Scientist: What surface does the binder cover on this target, a cupin domain-containing protein from an unclassified Salinisphaera?

Colleague: A patch formed by two helical stretches, nearby loops and a little strand, mixing hydrophobic and acidic side chains. The structures and binding outcomes we discuss are computed by a structure predictor rather than measured.

Scientist: Here is the target: MATPAAQSNQTLPFDDRNINWLQLGEIEPLLEGVEAWFYDVDEKQGAVDALLRFPAHARIVLHRHLAPYRTLVLQGELRLYDRNDKLTEIRPVGSYVYSDGNGDPHSEGGGDQDVVVFFSNRNIRADGAVYELLDADLNPVKLLGLSDFKALQGMQNTGA

And here is the starting 64-residue minibinder: MKEEVRQLINELLNDPEVTERQKRFVRRVKDPFNALVAAGDTDEADYQQLYEALKGFAAFVLGR

Backbone model:
Amino acid sequence: MATPAAQSNQTLPFDDRNINWLQLGEIEPLLEGVEAWFYDVDEKQGAVDALLRFPAHARIVLHRHLAPYRTLVLQGELRLYDRNDKLTEIRPVGSYVYSDGNGDPHSEGGGDQDVVVFFSNRNIRADGAVYELLDADLNPVKLLGLSDFKALQGMQNTGA
Amino acid sequence: MKEEVRQLINELLNDPEVTERQKRFVRRVKDPFNALVAAGDTDEADYQQLYEALKGFAAFVLGR
Repeated sequence: MATPAAQSNQTLPFDDRNINWLQLGEIEPLLEGVEAWFYDVDEKQGAVDALLRFPAHARIVLHRHLAPYRTLVLQGELRLYDRNDKLTEIRPVGSYVYSDGNGDPHSEGGGDQDVVVFFSNRNIRADGAVYELLDADLNPVKLLGLSDFKALQGMQNTGA
Repeated sequence: MKEEVRQLINELLNDPEVTERQKRFVRRVKDPFNALVAAGDTDEADYQQLYEALKGFAAFVLGR
């Protein structure tokens, strides 16, 4: 009889009953398919703690990080793709990764499954910049920073 | 605060720079606002919460 080893880490879905997912694509078309919940946006300390959810087949567009960050995969597997849509990395549930923010541009999502990831940014630049969304030629098309995340945090608390 | 929320909802729903898809967010704030008004709710905190959502929307979408 097979013992369901490690099933607690792979079979326990992330409990989102206390999360009111903000549908970012409704607000910003470049963020289609991305859902967010902002736990903390600290403009004074330069920090953001948030959940991102990518429903199956959704993928955030190519982007460049401008700040160090950490990820923890809470559900599913996070798949990273280069500018040519080539899969470059899979981060299974429970994966914790630190990045100094100097990595190559990528897109990401959960592939055929939903994925939930905790993102934590620290040491954000004085101008507050956190991400650049990119077009296919790697030109910046939208800058997202602390003030943007503070505004989005305000939107998630509608009580609806 | 009730009147500020009402005015901002109307402004955003009529703003030509706000897309029809983005207006879905504004309408989802409008629904609980209408419910509070119909109930005769006078608690400023209830209206303040809706106001902050609309301010966040205006800041993010319109740069206001």

How do they meet?

Colleague: Through the binder's second and third helices. Its Phe25, Phe57 and Phe60 lie against target residues including Ile27, Leu144 and Met155, while its Arg21 and Arg28 pair with the target's Glu32 and Glu26, respectively.

Scientist: Suppose the binder's third helix takes Gln49 to Asn, Leu50 to Phe and Phe57 to Leu.

Colleague: Computed binding stays about level, so the start remains the best design so far. The shorter Asn49 still touches the target's Asn157 but loses the hydrogen bond to its backbone. Phe50 reaches target Gly159, Leu57 keeps the contacts with target Ile27 and Met155, and binder Ala53 gains a backbone hydrogen bond. Gains and losses may cancel.

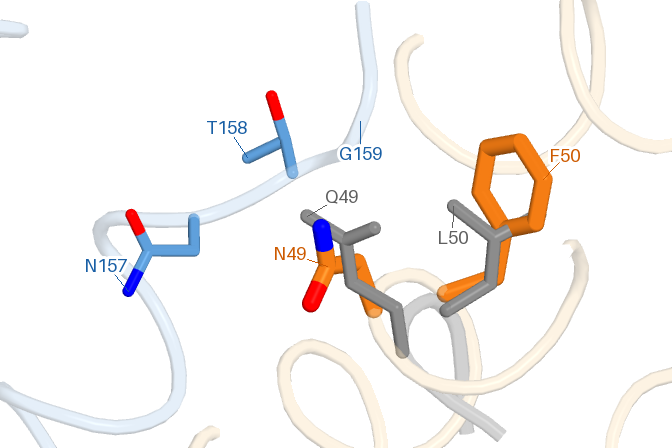
Gln49 to Asn and Leu50 to Phe near target Asn157, Thr158 and Gly159, with old side chains gray, new ones orange and target residues blue. Dashes in these pictures mark polar contacts in a single prediction; the text goes by what most predictions agree on, which may be fewer bonds.

Scientist: What about Val5 to Ala in the first helix, with Glu52 to Ile in the third?

Colleague: That pair is predicted to boost binding, and both mutations carry forward. Glu52 only grazes the target's Gly154, whereas Ile52 rests against it. Glycine leaves its backbone exposed, which may suit a nonpolar neighbor. Position 5 has no lasting target contact either way, so Ile52 is the likelier contributor, though it isn't tested alone.

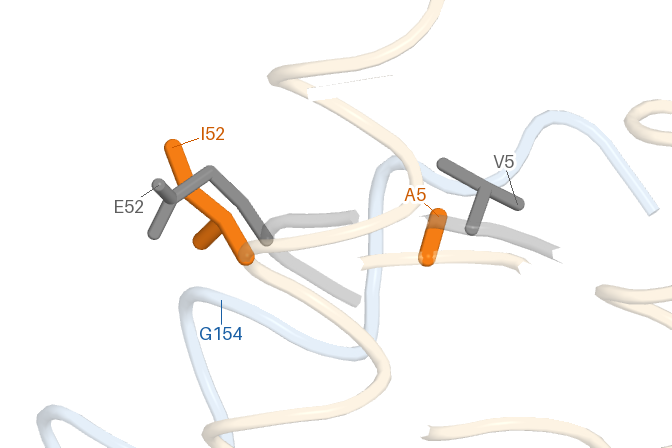
Glu52 to Ile and Val5 to Ala, shown with target Gly154.

Scientist: And Pro32 to Ser in the second helix, with Gln49 to Tyr and Ala53 to His?

Colleague: Computed binding drops sharply, and the variant has no reliable docked position. Before, Pro32 makes no steady contact, Gln49 bonds to the target's Asn157 backbone, and Ala53 sits close to target Gly154, Met155 and Thr158. Two new rings might crowd that stretch, but that is conjecture.

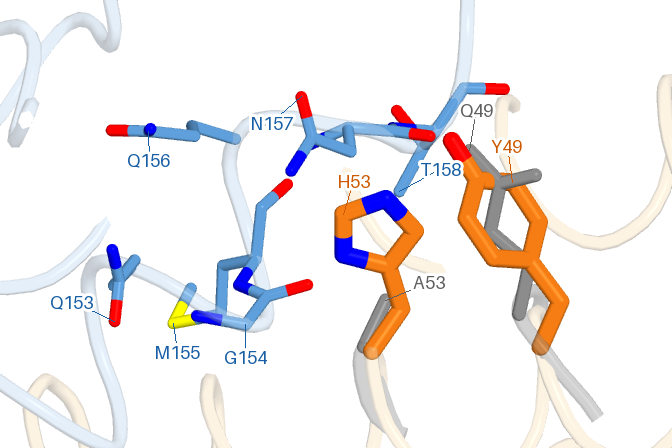
Gln49 to Tyr and Ala53 to His, laid onto the earlier design's pose beside target Gln153 through Thr158.

Scientist: How do Ile52 to Arg and Gly56 to Ser fare, one helical turn apart?

Colleague: They underperform in silico. Arg52 gives up the contact with target Gly154. Ser56 fits against target Ala151, Gly154 and Met155 more closely than the glycine, and binder Phe60 gains contacts too. Extra contact evidently doesn't guarantee improvement, and losing the isoleucine may outweigh it.

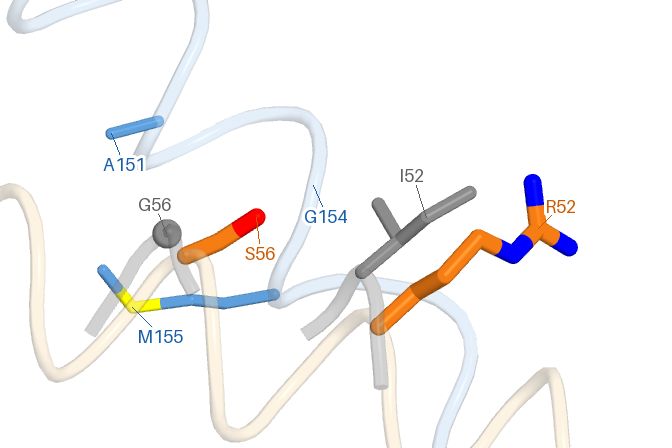
Gly56 to Ser and Ile52 to Arg near target Ala151, Gly154 and Met155.

Scientist: Take Phe25 to Val in the second helix, plus Gln49 to Ser.

Colleague: This is predicted to diminish binding greatly. Val25 still meets target Met155 and adds Ile27, but Ser49 loses hold of target Asn157. Elsewhere, binder Arg28 trades its salt bridge with target Glu26 for other contacts, while Ile52 leaves target Gly154 and Phe60 leaves target Leu152. The smaller side chains seem to let the binder shift.

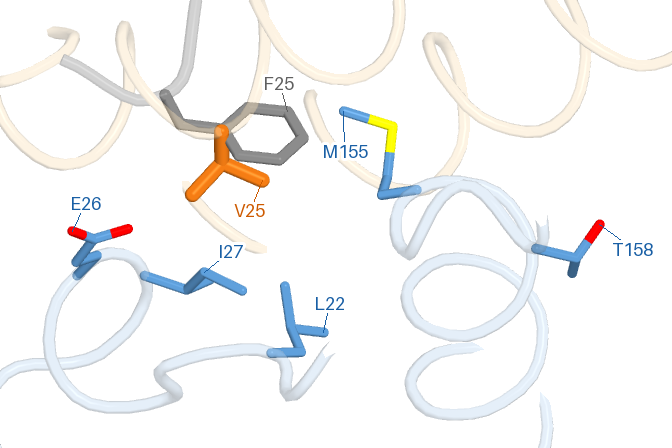
Phe25 to Val among target Leu22, Glu26, Ile27, Met155 and Thr158.

Scientist: What if the second helix takes Arg24 to Asn and Asn34 to Asp, alongside Ile52 to Asp?

Colleague: Computed binding goes down. Asn24 cannot keep the arginine's salt bridge with target Glu26, and Asp52 only brushes target Gly154. Position 34 stays off the interface. Either lost contact could matter, as could making the binder more negative opposite an acidic patch.

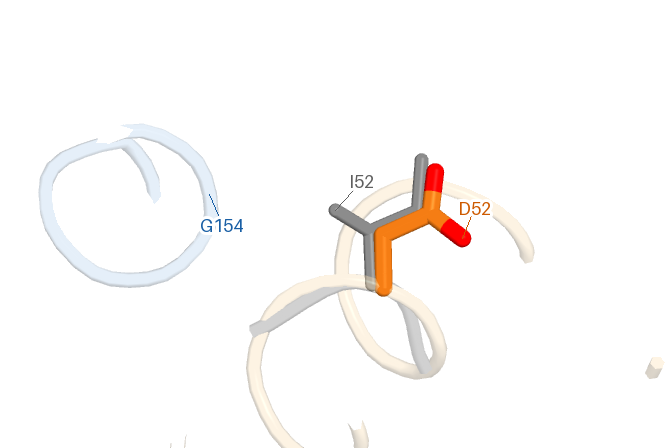
Ile52 to Asp beside target Gly154.

Scientist: How about Arg24 to Asp with Phe60 to Trp, late in the third helix?

Colleague: No real change is predicted. Asp24 puts a like charge beside target Glu26, although binder Arg21 gains a salt bridge there. Trp60 keeps the phenylalanine's contacts, extends to target Ala151 and Met155, and hydrogen-bonds to target Glu28. The larger ring may offset the repulsion and the contacts lost by binder Gln22, Gln49 and Ile52.

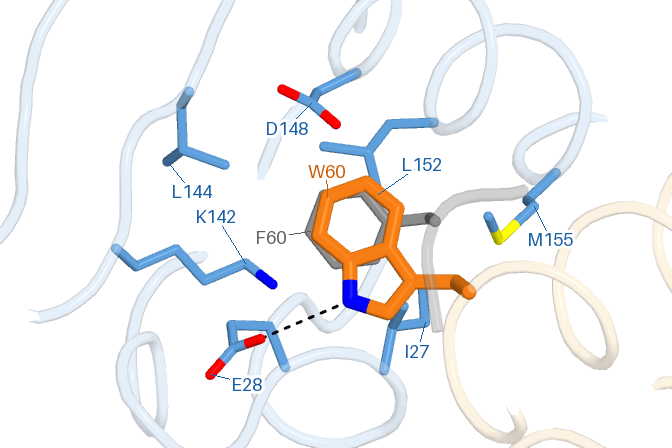
Phe60 to Trp among target Ile27, Glu28, Lys142, Leu144, Asp148, Leu152 and Met155.

Scientist: What happens with Arg28 to Lys in the second helix and Ile52 to Val?

Colleague: The variant underperforms badly in silico. Yet Lys28 retains the salt bridge with target Glu26 and adds a contact with Ala160, and Val52 still lies on target Gly154. The contacts don't explain this drop.

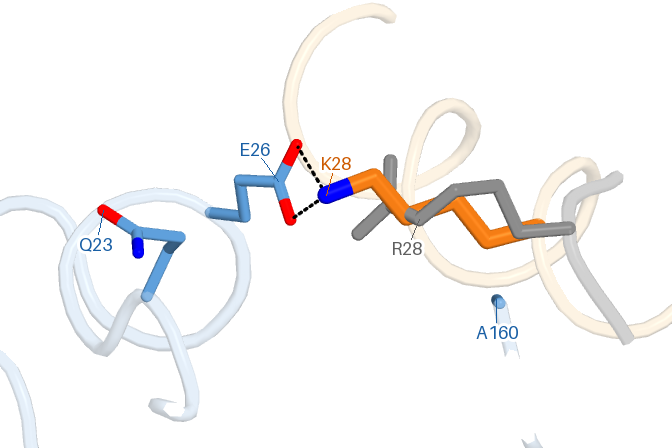
Arg28 to Lys near target Gln23, Glu26 and Ala160.

Scientist: And Ala53 to Leu with Val61 to Thr, both in the third helix?

Colleague: Computed binding falls steeply, with no dependable arrangement of the complex. Ala53 sits just off target Gly154, Met155 and Thr158, and Val61 skims target Ile27. A branched leucine might fit poorly, or a polar threonine might disturb the hydrophobic edge. The two can't be separated.

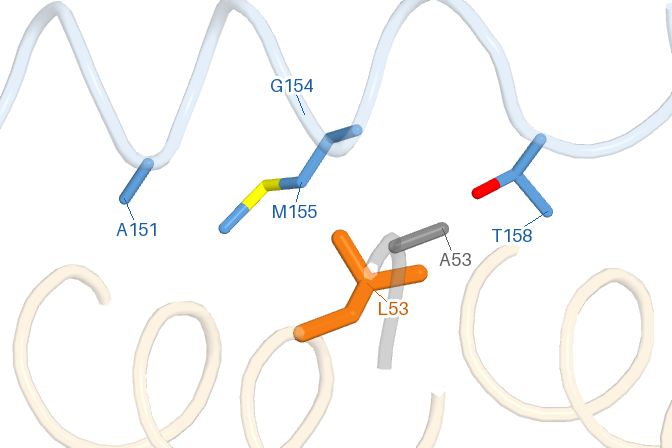
Ala53 to Leu near target Ala151, Gly154, Met155 and Thr158.

Scientist: What does Glu20 to Pro do on its own?

Colleague: It leaves predicted binding essentially unchanged and isn't kept. Neither residue holds a target contact. The position is near the start of the second helix, where proline is generally easiest to accommodate.

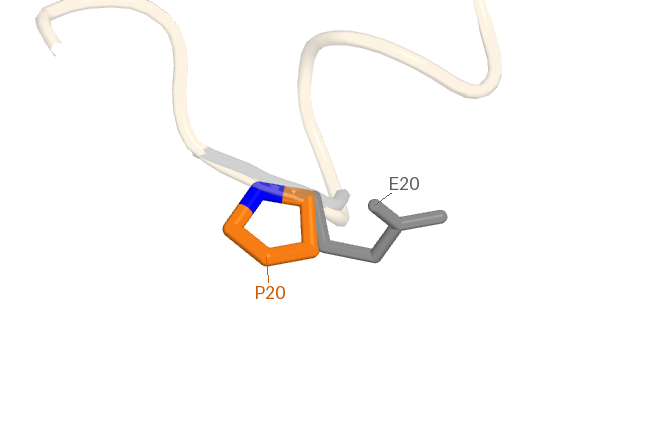
Glu20 to Pro, with no target residue close enough to draw.

Scientist: Consider its neighbor, Arg21 to Tyr, together with Phe57 to Met.

Colleague: A large fall in binding is predicted, and the binder's placement becomes uncertain. Arg21 lies along target Glu26 and forms a salt bridge with Glu32, which tyrosine cannot do. Phe57 contacts target Met155. Since an earlier variant tolerates leucine at 57, I suspect the lost charge more, without proof.

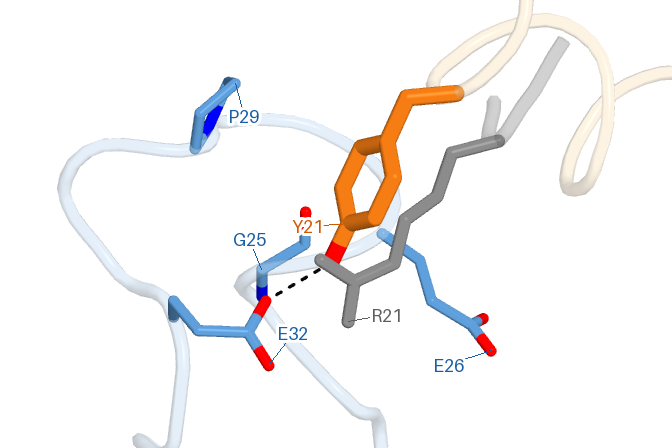
Arg21 to Tyr near target Gly25, Glu26, Pro29 and Glu32.

Scientist: And Pro32 to Gln alone?

Colleague: It outperforms in silico and joins Ala5 and Ile52 in the best design so far. Where proline has no steady contact, Gln32 lightly touches the target's Thr158, Gly159 and Ala160, while binder Val29 loses its contact with Thr158. That hardly explains the gain. Replacing a proline may instead steady the second helix by restoring a backbone hydrogen-bond donor.

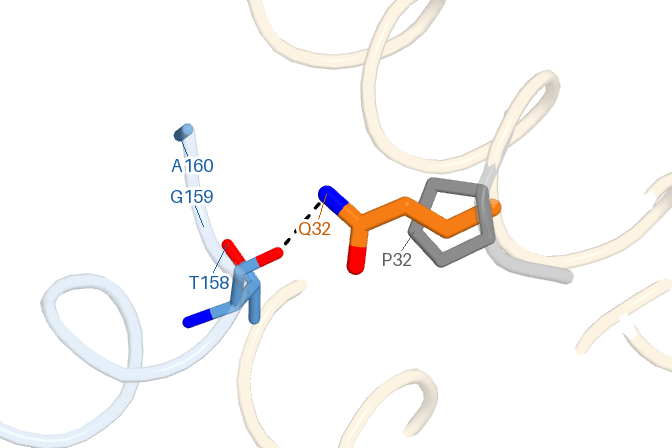
Pro32 to Gln near target Thr158, Gly159 and Ala160.

Scientist: From there, what about Gln32 to Phe, Phe60 to Tyr and Val61 to Ala?

Colleague: Computed binding plunges, and no trustworthy complex emerges. Gln32 and Val61 touch the target only lightly, but Phe60 nestles among target Ile27, Glu28, Leu144, Asp148 and Leu152. Tyrosine's hydroxyl might be awkward there, although the earlier tryptophan suggests bulk is acceptable. Either other mutation could also be responsible.

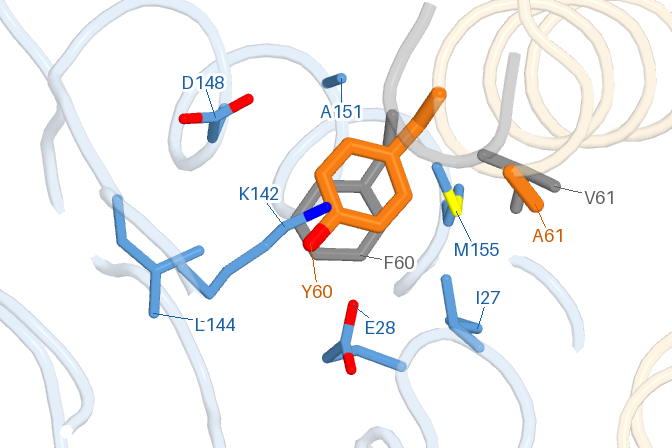
Phe60 to Tyr and Val61 to Ala near target Ile27, Glu28, Leu144, Asp148 and Met155.

Scientist: Suppose we combine Gln22 to Met in the second helix, Gln49 to Glu and Phe60 to Leu.

Colleague: These are predicted to diminish binding severely, leaving no credible docking. Gln22 hydrogen-bonds to the backbone of target Ile27, and Gln49 to that of target Asn157. Neither methionine nor glutamate offers the same amide donor, and leucine would fill less of Phe60's site. All of these losses may contribute.

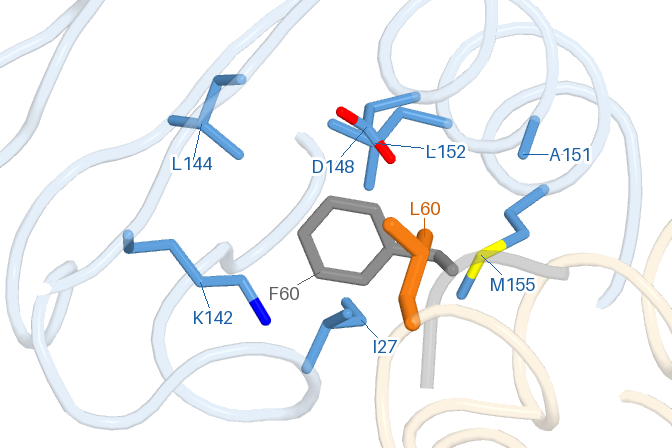
Phe60 to Leu among target Ile27, Leu144, Asp148, Leu152 and Met155.

Scientist: What about one mutation per helix: Asn10 to Asp, Arg24 to Gly and Ala53 to Arg?

Colleague: Computed binding goes up, and all three carry forward. Ala53 touches target Thr158, whereas Arg53 stretches along target Met155, Gln156 and Asn157 and hydrogen-bonds to the Met155 backbone. A long, flexible donor plausibly suits that helix end, though it isn't isolated here. Position 10 stays away from the target, and 24 only grazes target Glu26 before and after. Binder Phe25 gains a backbone hydrogen bond to Glu26, Gln49 switches its bond to target Thr158, and Ile52 eases off target Gly154.

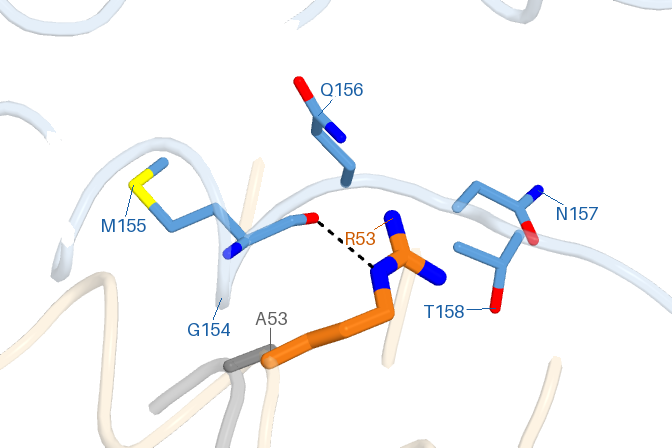
Ala53 to Arg beside target Gly154 through Thr158.

Scientist: On that background, how do Gln49 to Lys and Ile52 to Asp do?

Colleague: They perform about equally in silico and aren't adopted. Lys49 exchanges the hydrogen bond with target Thr158 for contact with Ala160. Both Ile52 and Asp52 merely skim target Gly154, so there may now be little to lose at that position.

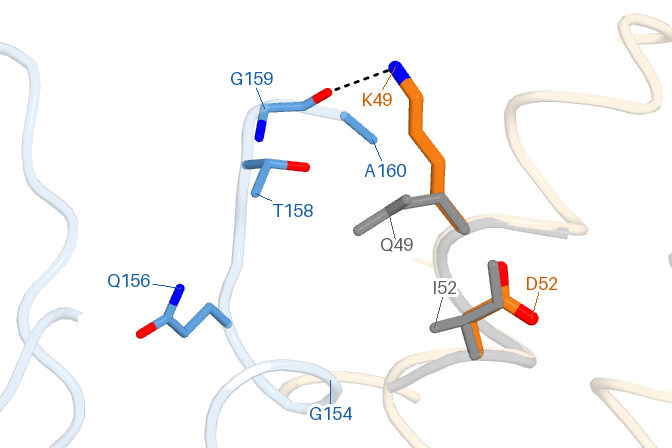
Gln49 to Lys and Ile52 to Asp near target Gly154, Thr158 and Ala160.

Scientist: And Ala59 to Glu with Phe60 to Val, in the third helix?

Colleague: The variant underperforms by a wide margin in silico, with no convincing bound position. Valine is probably too small to span target Ile27, Leu144 and Leu152 as Phe60 does. Glu59 also adds size and charge where alanine sits just off target Ala151, near the acidic Asp148.

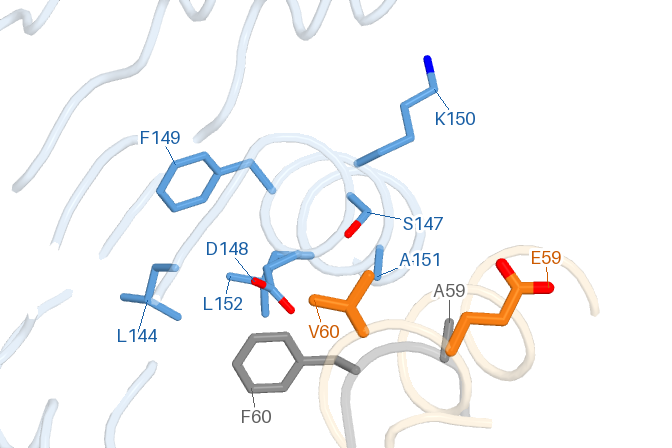
Phe60 to Val and Ala59 to Glu, laid onto the earlier design's pose near target Leu144, Asp148, Ala151 and Leu152.

Scientist: Which design comes out best overall?

Colleague: The one carrying Ala5, Asp10, Gly24, Gln32, Ile52 and Arg53. It far outperforms the start in silico, with a confidently predicted interface. Its sequence is: MKEEARQLIDELLNDPEVTERQKGFVRRVKDQFNALVAAGDTDEADYQQLYIRLKGFAAFVLGR

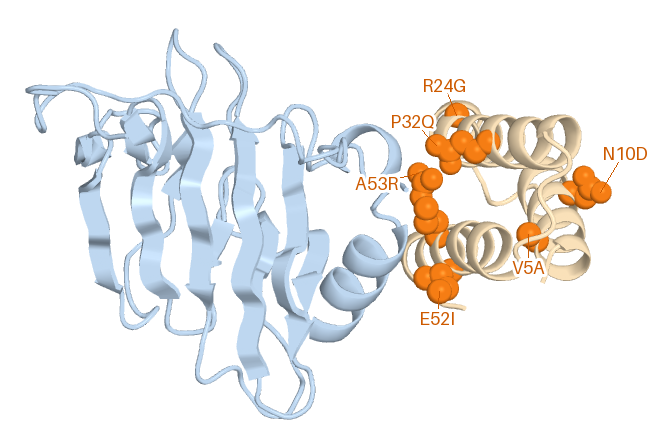
The final complex, with the target pale blue, the binder pale orange and side chains that differ from the start as orange spheres.

Scientist: So what does this target want from a binder?

Colleague: The predictions favor a hydrophobic center: a large aromatic at binder position 60, against target Ile27, Leu144 and Leu152, with Phe25 and a nonpolar residue at 57 covering target Met155. Around it, they favor binder Arg21 and Arg28 facing target Glu32 and Glu26, and donors that reach the target's backbone, with Gln22 bonding to Ile27 and Arg53 to Met155. Glutamine is preferred to proline at binder position 32, while 24, 49 and 52 look more forgiving, depending on their surroundings.

The predictions argue against shrinking Phe25 or Phe60, putting tyrosine at 60, replacing Arg21, Gln22 or Arg28, and placing leucine or histidine at 53. Those warnings all come from combined mutations, so each is tentative on its own.